# Reviewing a minibinder against HipA N-terminal subdomain 1

This site posed a problem of mixed chemistry. Hydrophobic side chains lay beside acidic ones, and much of the surface consisted of loops with polar backbone groups. A binder had to cover the greasy parts without leaving buried polar groups unpaired. The target was a HipA N-terminal subdomain 1 domain-containing protein from Gammaproteobacteria, and the binder was a helical minibinder of 73 residues.

Target sequence: MSNISRQGRVFANGKLAGLLTEYKEKTGAQKYTFEYDGDYIIQGGMPIGYHFPLTNEPYLYDVLHPFFTNLVSEGWVRVFQASKARLDKRDDFGLLLANGGDLIGAISVQPENKDMQQ

Starting binder: SYYRRLKERIEGRAARIFMALRERLGRDPTAEEVVDEYFRQNPGLAQRFRRSLLRLVESLSPEELVAIYRRLQ

This is the structural model for those sequences.
Amino acid sequence: MSNISRQGRVFANGKLAGLLTEYKEKTGAQKYTFEYDGDYIIQGGMPIGYHFPLTNEPYLYDVLHPFFTNLVSEGWVRVFQASKARLDKRDDFGLLLANGGDLIGAISVQPENKDMQQ
Amino acid sequence: SYYRRLKERIEGRAARIFMALRERLGRDPTAEEVVDEYFRQNPGLAQRFRRSLLRLVESLSPEELVAIYRRLQ
């Protein structure tokens, strides 16, 4: 049985575009889904990126897709952010949730639920 | 535009389901009945899409759904 570990709301140009979810399976493996928001689809939002054409079906991956990991800081900034957030510096998804509201560019990410991280 | 094609495909499928249910039930189906059948026929859909689909179908009158259906024949 897969449990939701953490979730982020993904915004494109200030509009809610979708939901990015991390699952932990009972085997210990992690899965990631991205699902476009239904209203974003109905109102004709632009795809968030080249590999994410608009669809009402979930995208499913065994790793956090590079589109999202590339939003996370690197180098000394990454280490600083990880220390401040009390996160492992290798935790791309955790860093995205903690710092995704302050990104420069069209895409931002906010935690869906502040205490659902396990 | 591409986004119009996705919305139009969604509306078309809803209209076809509406017409099939209407014939089977002998009455106009509710928006919830249409959405339930929509998801039954398409089990891969994101569950979070359900609320938005329901609002879309609710925004369409039976007359509009019939018109969409007939346009697609």
């Amino acid at each position: 049985m897969s449990n939701i570990s953490r979730q982020g709301r993904v915004f494109a140009n200030g509009k809610l575009a979708g939901l990015l979810t991390e699952y932990k399976e009972k085997t210990g493996a992690q899965k990631y889904t991205f699902e476009y928001d239904g209203d974003y689809i109905i109102q004709g939002g632009m795809p968030i990126g080249y590999h994410f054409p608009l669809t009402n079906e979930p995208y499913l991956y065994d790793v956090l897709h590079p589109f999202f990991t590339n939003l996370v800081s690197e180098g000394w900034v990454r280490v600083f952010q990880a220390s401040k957030a009390r996160l492992d510096k290798r935790d791309d998804f955790g860093l995205l949730l903690a710092n995704g509201g302050d990104l420069i560019g069209a895409i931002s990410v906010q935690p869906e639920n502040k205490d659902m991280q396990q | 535009s591409y986004y119009r094609r996705l919305k139009e495909r969604i509306e078309g499928r809803a209209a076809r389901i509406f017409m099939a249910l209407r014939e089977r039930l002998g009455r106009d189906p509710t928006a919830e009945e249409v959405v339930d059948e929509y998801f039954r026929q398409n089990p891969g859909l994101a569950q979070r899409f359900r609320r938005s689909l329901l609002r879309l179908v609710e925004s369409l009158s039976p007359e509009e759904l019939v018109a969409i259906y007939r346009r697609l024949q």

All structures and binding effects described here were inferred by computation, not observed in experiments.

In the starting model, binder L6 in helix 1 rested against target I41, L54 and T55. In a binder loop, L45 touched target N56, while A46 lay against target E35 and P58 and made a backbone-to-backbone hydrogen bond with N56. From binder helix 3, R48 met target L19, F49 met target N56, and S52 met target G38 and D39. That aspartate also formed hydrogen bonds with binder S52 and a salt bridge with binder R55. This design was the first lead, and each mutant was made from, and compared with, the current lead.

## L to F at position 6 and F to L at position 49

Exchanging leucine and phenylalanine between these positions greatly reduced predicted binding. Binder L6 had sat against target I41, L54 and T55, and binder F49 against target N56, but the mutant could not be placed reliably. Since composition was unchanged, the location of each hydrophobic shape probably mattered.

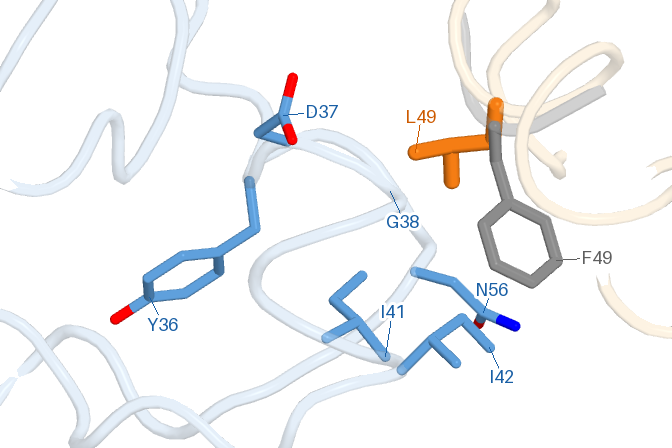
F to L at position 49, overlaid on the earlier pose near target G38, I41, I42 and N56, with the old side chain gray, the new one orange and target residues blue. Dashes in these pictures mark polar contacts in a single prediction; the text follows the consensus of the predictions, so the two can differ.

## K to Y at position 7

With tyrosine replacing lysine in helix 1, the mutant came out far behind in the prediction. Binder K7 had only grazed target I42, yet the mutant had no dependable binding pose. Losing so faint a contact hardly explained this, though a rigid ring may have fitted worse than a flexible, charged chain.

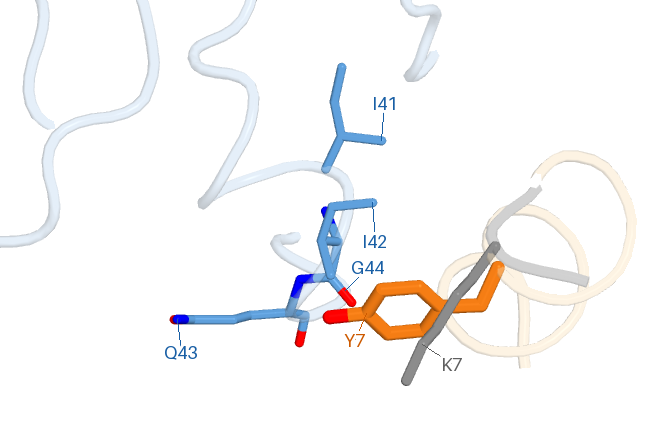
K to Y at position 7, overlaid on the earlier pose beside target I41, I42, Q43 and G44.

## A to Q at position 46

Glutamine in place of this loop alanine was predicted to destabilize the complex severely. Binder A46 had nestled against target E35 and P58 while its backbone bonded to target N56. No convincing arrangement emerged for the mutant, suggesting that this close backbone approach left little room for a longer side chain.

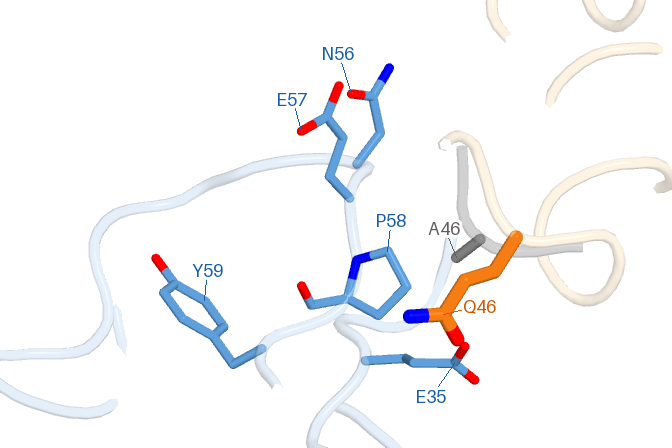
A to Q at position 46, overlaid on the earlier pose near target E35, N56, E57 and P58.

## K to R at position 7 and G to R at position 44

Arginines at both positions increased predicted affinity, and this mutant became the current lead. Where lysine had merely brushed target I42, binder R7 packed against it and hydrogen-bonded to its backbone. Arginine suits such a role, with a hydrocarbon stem and a tip that can donate to a carbonyl. In the binder loop, R44 skimmed target E57 and P58 much as glycine had. The contacts pointed toward R7, but neither mutation was tested alone.

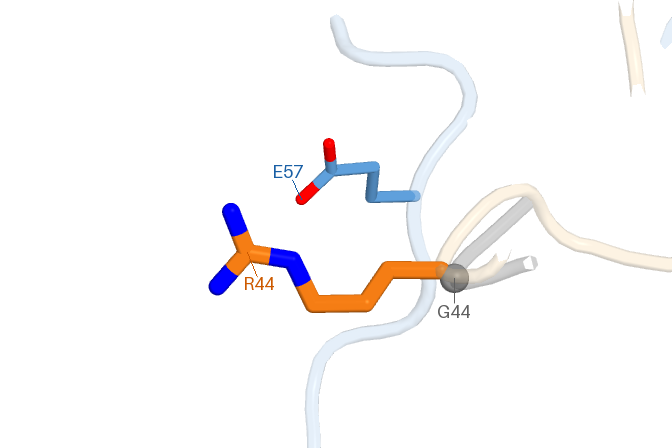
G to R at position 44, beside target E57.

## L to A at position 45

Trimming this loop leucine to alanine improved predicted binding, and the mutation was kept. Binder L45 had leaned on target N56, whereas A45 scarcely reached N56 and E57. Elsewhere, binder Y38 in helix 2 gained a hydrogen bond to target N56, and binder F49 gained packing against target G38. Removing bulk apparently let other residues settle closer.

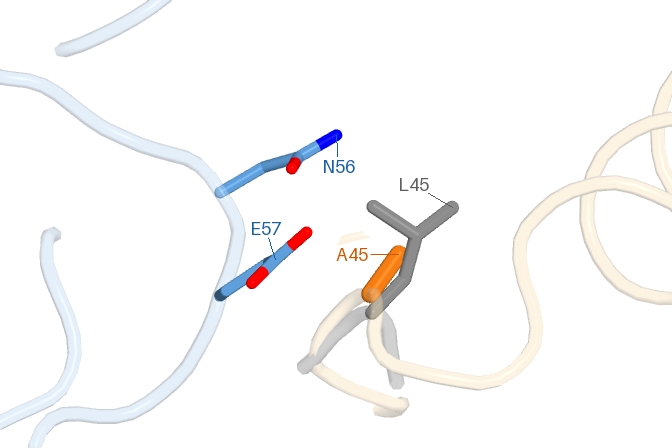
L to A at position 45, beside target N56 and E57.

## Y to N at position 3 and A to G at position 46

Asparagine at 3 with glycine at 46 left predicted binding essentially unchanged, and neither was adopted. Binder Y3 in helix 1 had covered target G44, M46 and P47, while N3 made no lasting contact. Binder G46 lost the packing against target E35 and P58, and binder F49 lost that against target G38. The backbone bond from position 46 to target N56 survived, which may partly explain why these losses were tolerated.

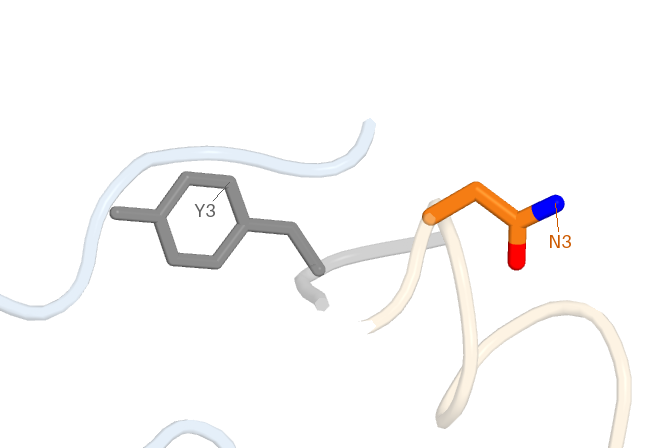
Y to N at position 3, with the old binder overlaid on the new pose and no target residue near enough to draw.

## L to V at position 6 and F to V at position 49

Predicted affinity decreased sharply with valines at both positions. Binder L6 had contacted target I41, L54 and T55, and binder F49 had spanned target G38, I41, I42 and N56. The mutant's placement was uncertain. Valine is short and less favorable in helices, so either reach or helix stability could have suffered.

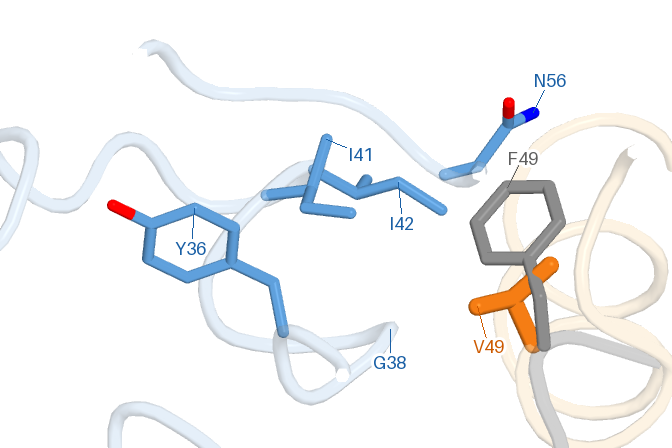
F to V at position 49, among target Y36, G38, I41, I42 and N56.

## Y to N at position 3 and L to W at position 56

Pairing asparagine at 3 with tryptophan at 56 strongly reduced predicted binding. This time binder N3 hydrogen-bonded to the backbone of target G44 and G45 and packed against G44 and L54, and binder S52 gained packing on target D39. In helix 3, however, binder W56 barely reached target I42, against which leucine had rested. The earlier tolerance of N3 made tryptophan the likelier cause, though it was not isolated.

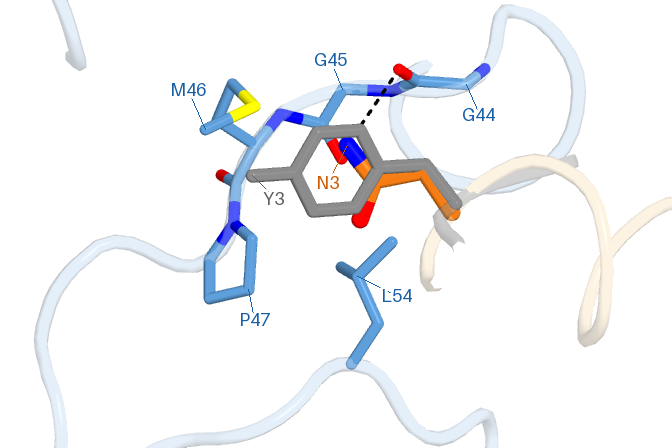
Y to N at position 3, near target G44, G45, M46, P47 and L54.

## Y to F at position 3 and R to F at position 7

The double phenylalanine mutant fell far behind in the prediction. Binder Y3 had lain over target G44, M46 and P47, and binder R7 had engaged target I42, but no trustworthy pose remained. Phenylalanine cannot supply arginine's side-chain hydrogen bond, a plausible cause, although the lost tyrosine hydroxyl could also have mattered.

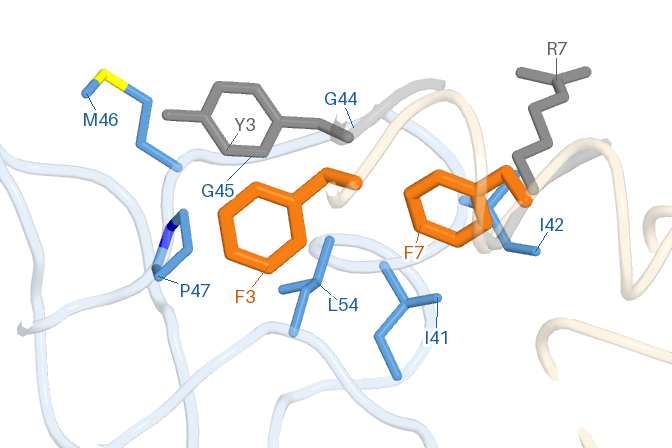
Y to F at position 3 and R to F at position 7, overlaid on the earlier pose near target I42, G44, M46 and P47.

## R to Q at position 13

Glutamine in place of this helix 1 arginine was predicted to stabilize the complex, and the mutant became the current lead. Neither residue touched the target consistently, so the contacts did not explain the gain.

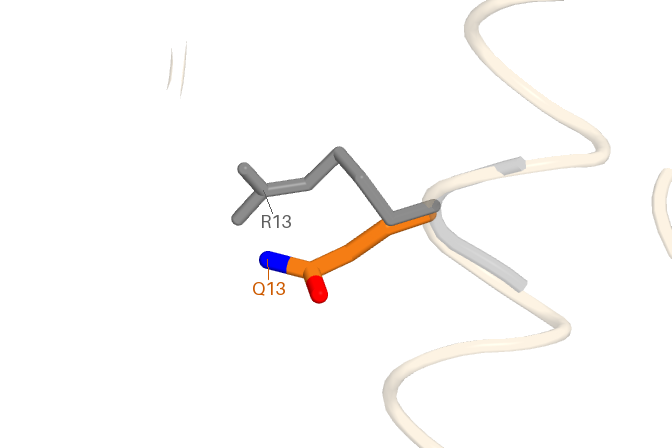
R to Q at position 13, with no target residue close enough to show.

## R to S at position 4

Changing this helix 1 arginine to serine made little difference to predicted affinity, and the current lead stood. Binder R4 had only brushed target G44, and S4 had no regular partner, so there seemed to be little to lose.

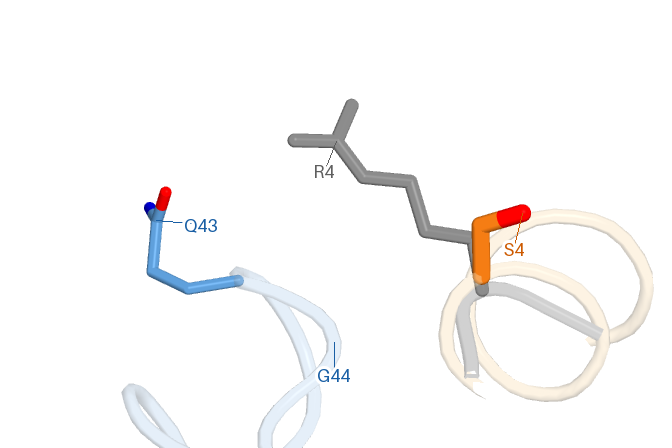
R to S at position 4, near target Q43 and G44.

## G to A at position 12

The alanine mutant came out about level in the prediction and was not kept. Neither residue at this helix 1 position held contact with the target, and binder Y3 lost its packing against target G44. Alanine generally favors helices more than glycine does, but no benefit appeared here.

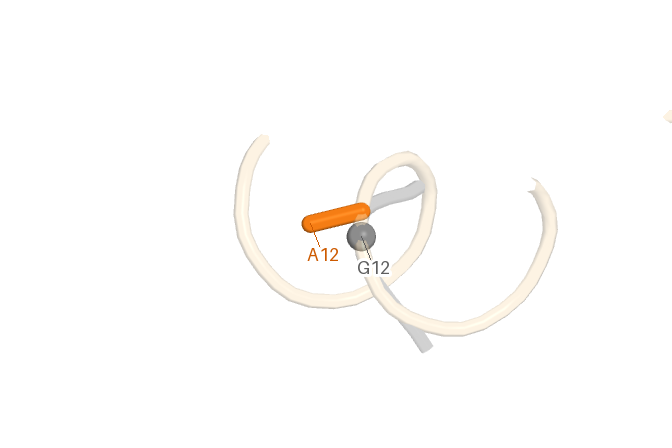
G to A at position 12, with no target residue within drawing range.

## R to L at position 7 and F to W at position 49

Leucine at 7 with tryptophan at 49 caused a large decrease in predicted affinity. Binder L7 lost the hydrogen bond to target I42 and only grazed that residue. Binder W49 still met target G38, I41 and N56 but no longer I42, and binder L56 lost its packing there too. These losses converged on target I42, suggesting that enclosing it mattered, whichever mutation was responsible.

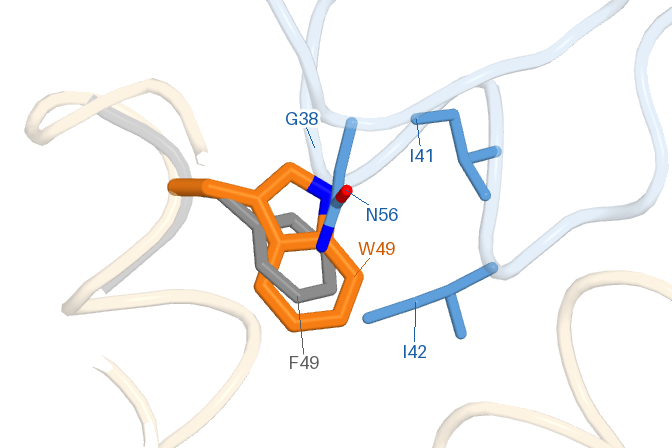
F to W at position 49, among target G38, I41, I42 and N56.

## R to N at position 5

Predicted binding stayed about the same when asparagine replaced this helix 1 arginine, so R5 remained. Neither residue engaged the target steadily. Binder Y3 again lost its packing against target G44 at no evident cost.

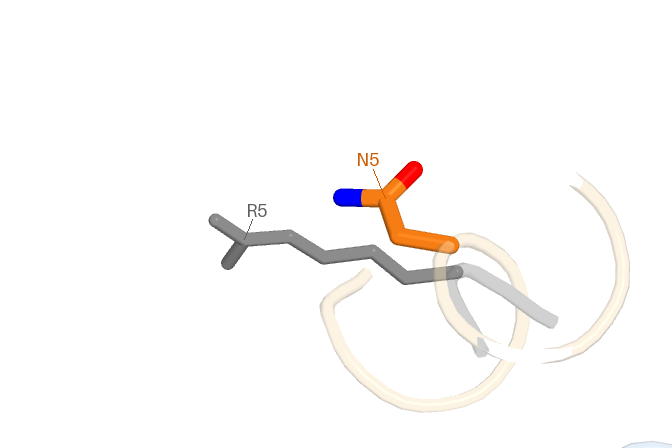
R to N at position 5, with no target residue near enough to appear.

## R to W at position 7 and R to Q at position 44

Tryptophan at 7 with glutamine at 44 was predicted to destabilize the complex greatly. In the current lead, binder R7 had bonded to target I42 and binder R44 had rested against target E57. The mutant yielded no reliable pose. This matched the other results with rings at position 7, although removing a positive charge beside target E57 may have contributed.

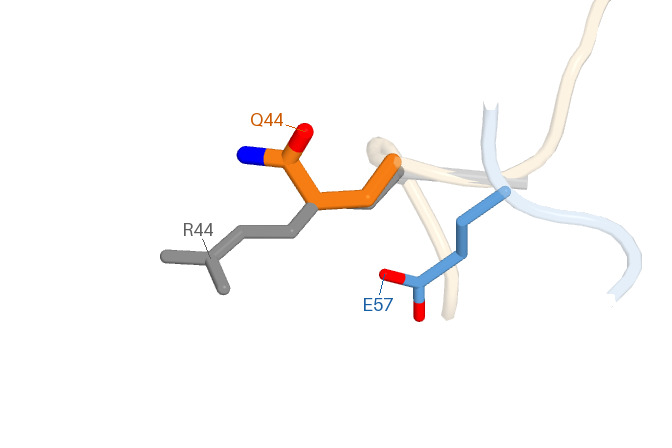
R to Q at position 44, beside target E57.

## A to Y at position 45

Enlarging this loop alanine to tyrosine reduced predicted binding, so alanine stayed. Binder Y45 packed against target N56 and E57, which A45 had hardly touched. Both leucine and tyrosine thus made more direct contact than alanine yet fared worse, suggesting that bulk here hindered the surrounding fit.

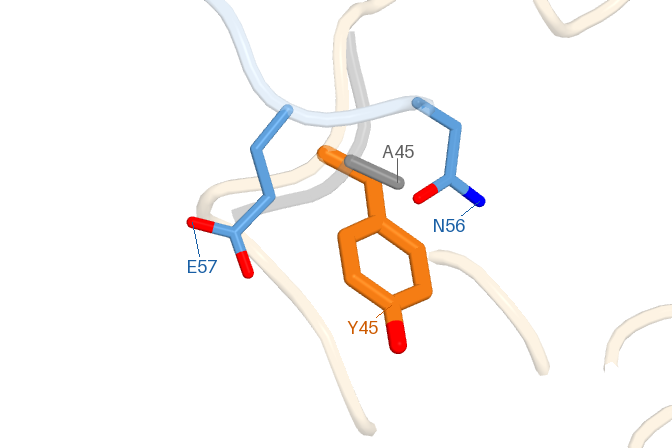
A to Y at position 45, beside target N56 and E57.

## R to M at position 16 and Q to P at position 47

With methionine at 16 and proline at 47, the mutant came out ahead in the prediction, and both were kept. Neither position had persistent target contacts before or after, and binder R48 lost a salt bridge with target E35, so the contacts offered no explanation. Proline may have steadied the start of helix 3, but its effect could not be separated from that of methionine in helix 1.

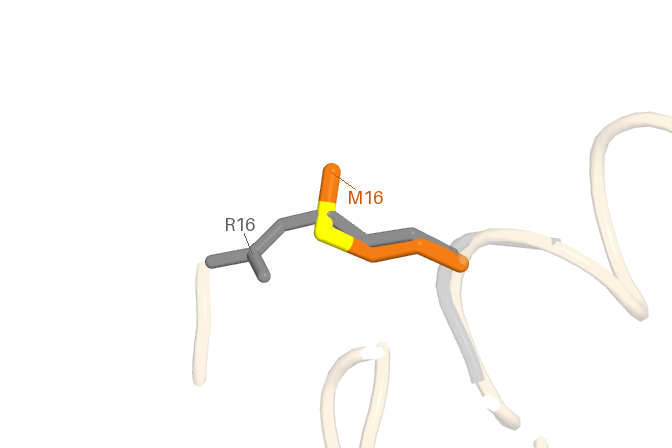
R to M at position 16, with no target residue close enough to draw.

## The resulting design and the target's preferences

That mutant was the best design overall, with predicted binding greatly improved over the start. It carried K to R at position 7, R to Q at 13, R to M at 16, G to R at 44, L to A at 45 and Q to P at 47.

Final binder: SYYRRLRERIEGQAAMIFMALRERLGRDPTAEEVVDEYFRQNPRAAPRFRRSLLRLVESLSPEELVAIYRRLQ

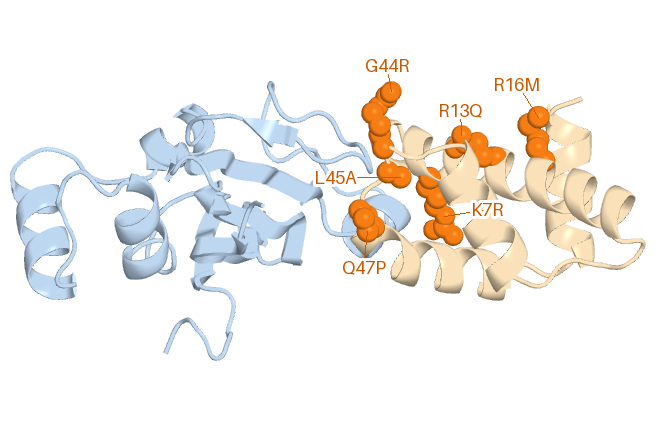
The whole final complex, with the target pale blue, the binder pale orange and side chains that differ from the start as orange spheres.

The predictions favored a closely fitted hydrophobic group of binder L6, F49 and L56 around target I41 and I42. Every mutant that resized these residues did much worse, although each carried a second mutation. Binder position 7 favored a long, flexible hydrogen-bond donor, with arginine reaching the backbone of target I42.

Near target N56, the predictions favored small binder residues: alanine at 45, which accompanied the hydrogen bond from binder Y38, and alanine or possibly glycine at 46, which preserved the backbone pairing. In the final model, binder S52 and R55 paired with target D39, and binder R44 formed a salt bridge with target E57, though their individual value was untested. Binder Y3 covered the target loop from G44 to P47 but appeared replaceable in one setting, and binder positions 4, 5 and 12 tolerated the mutations tried. Binder Q13 and the pair M16 and P47 were favored despite lacking steady target contact.

The predictions argued against aromatic or purely hydrophobic residues at binder position 7, against bulk at 45 or 46, and against changes that loosened the packing around target I42.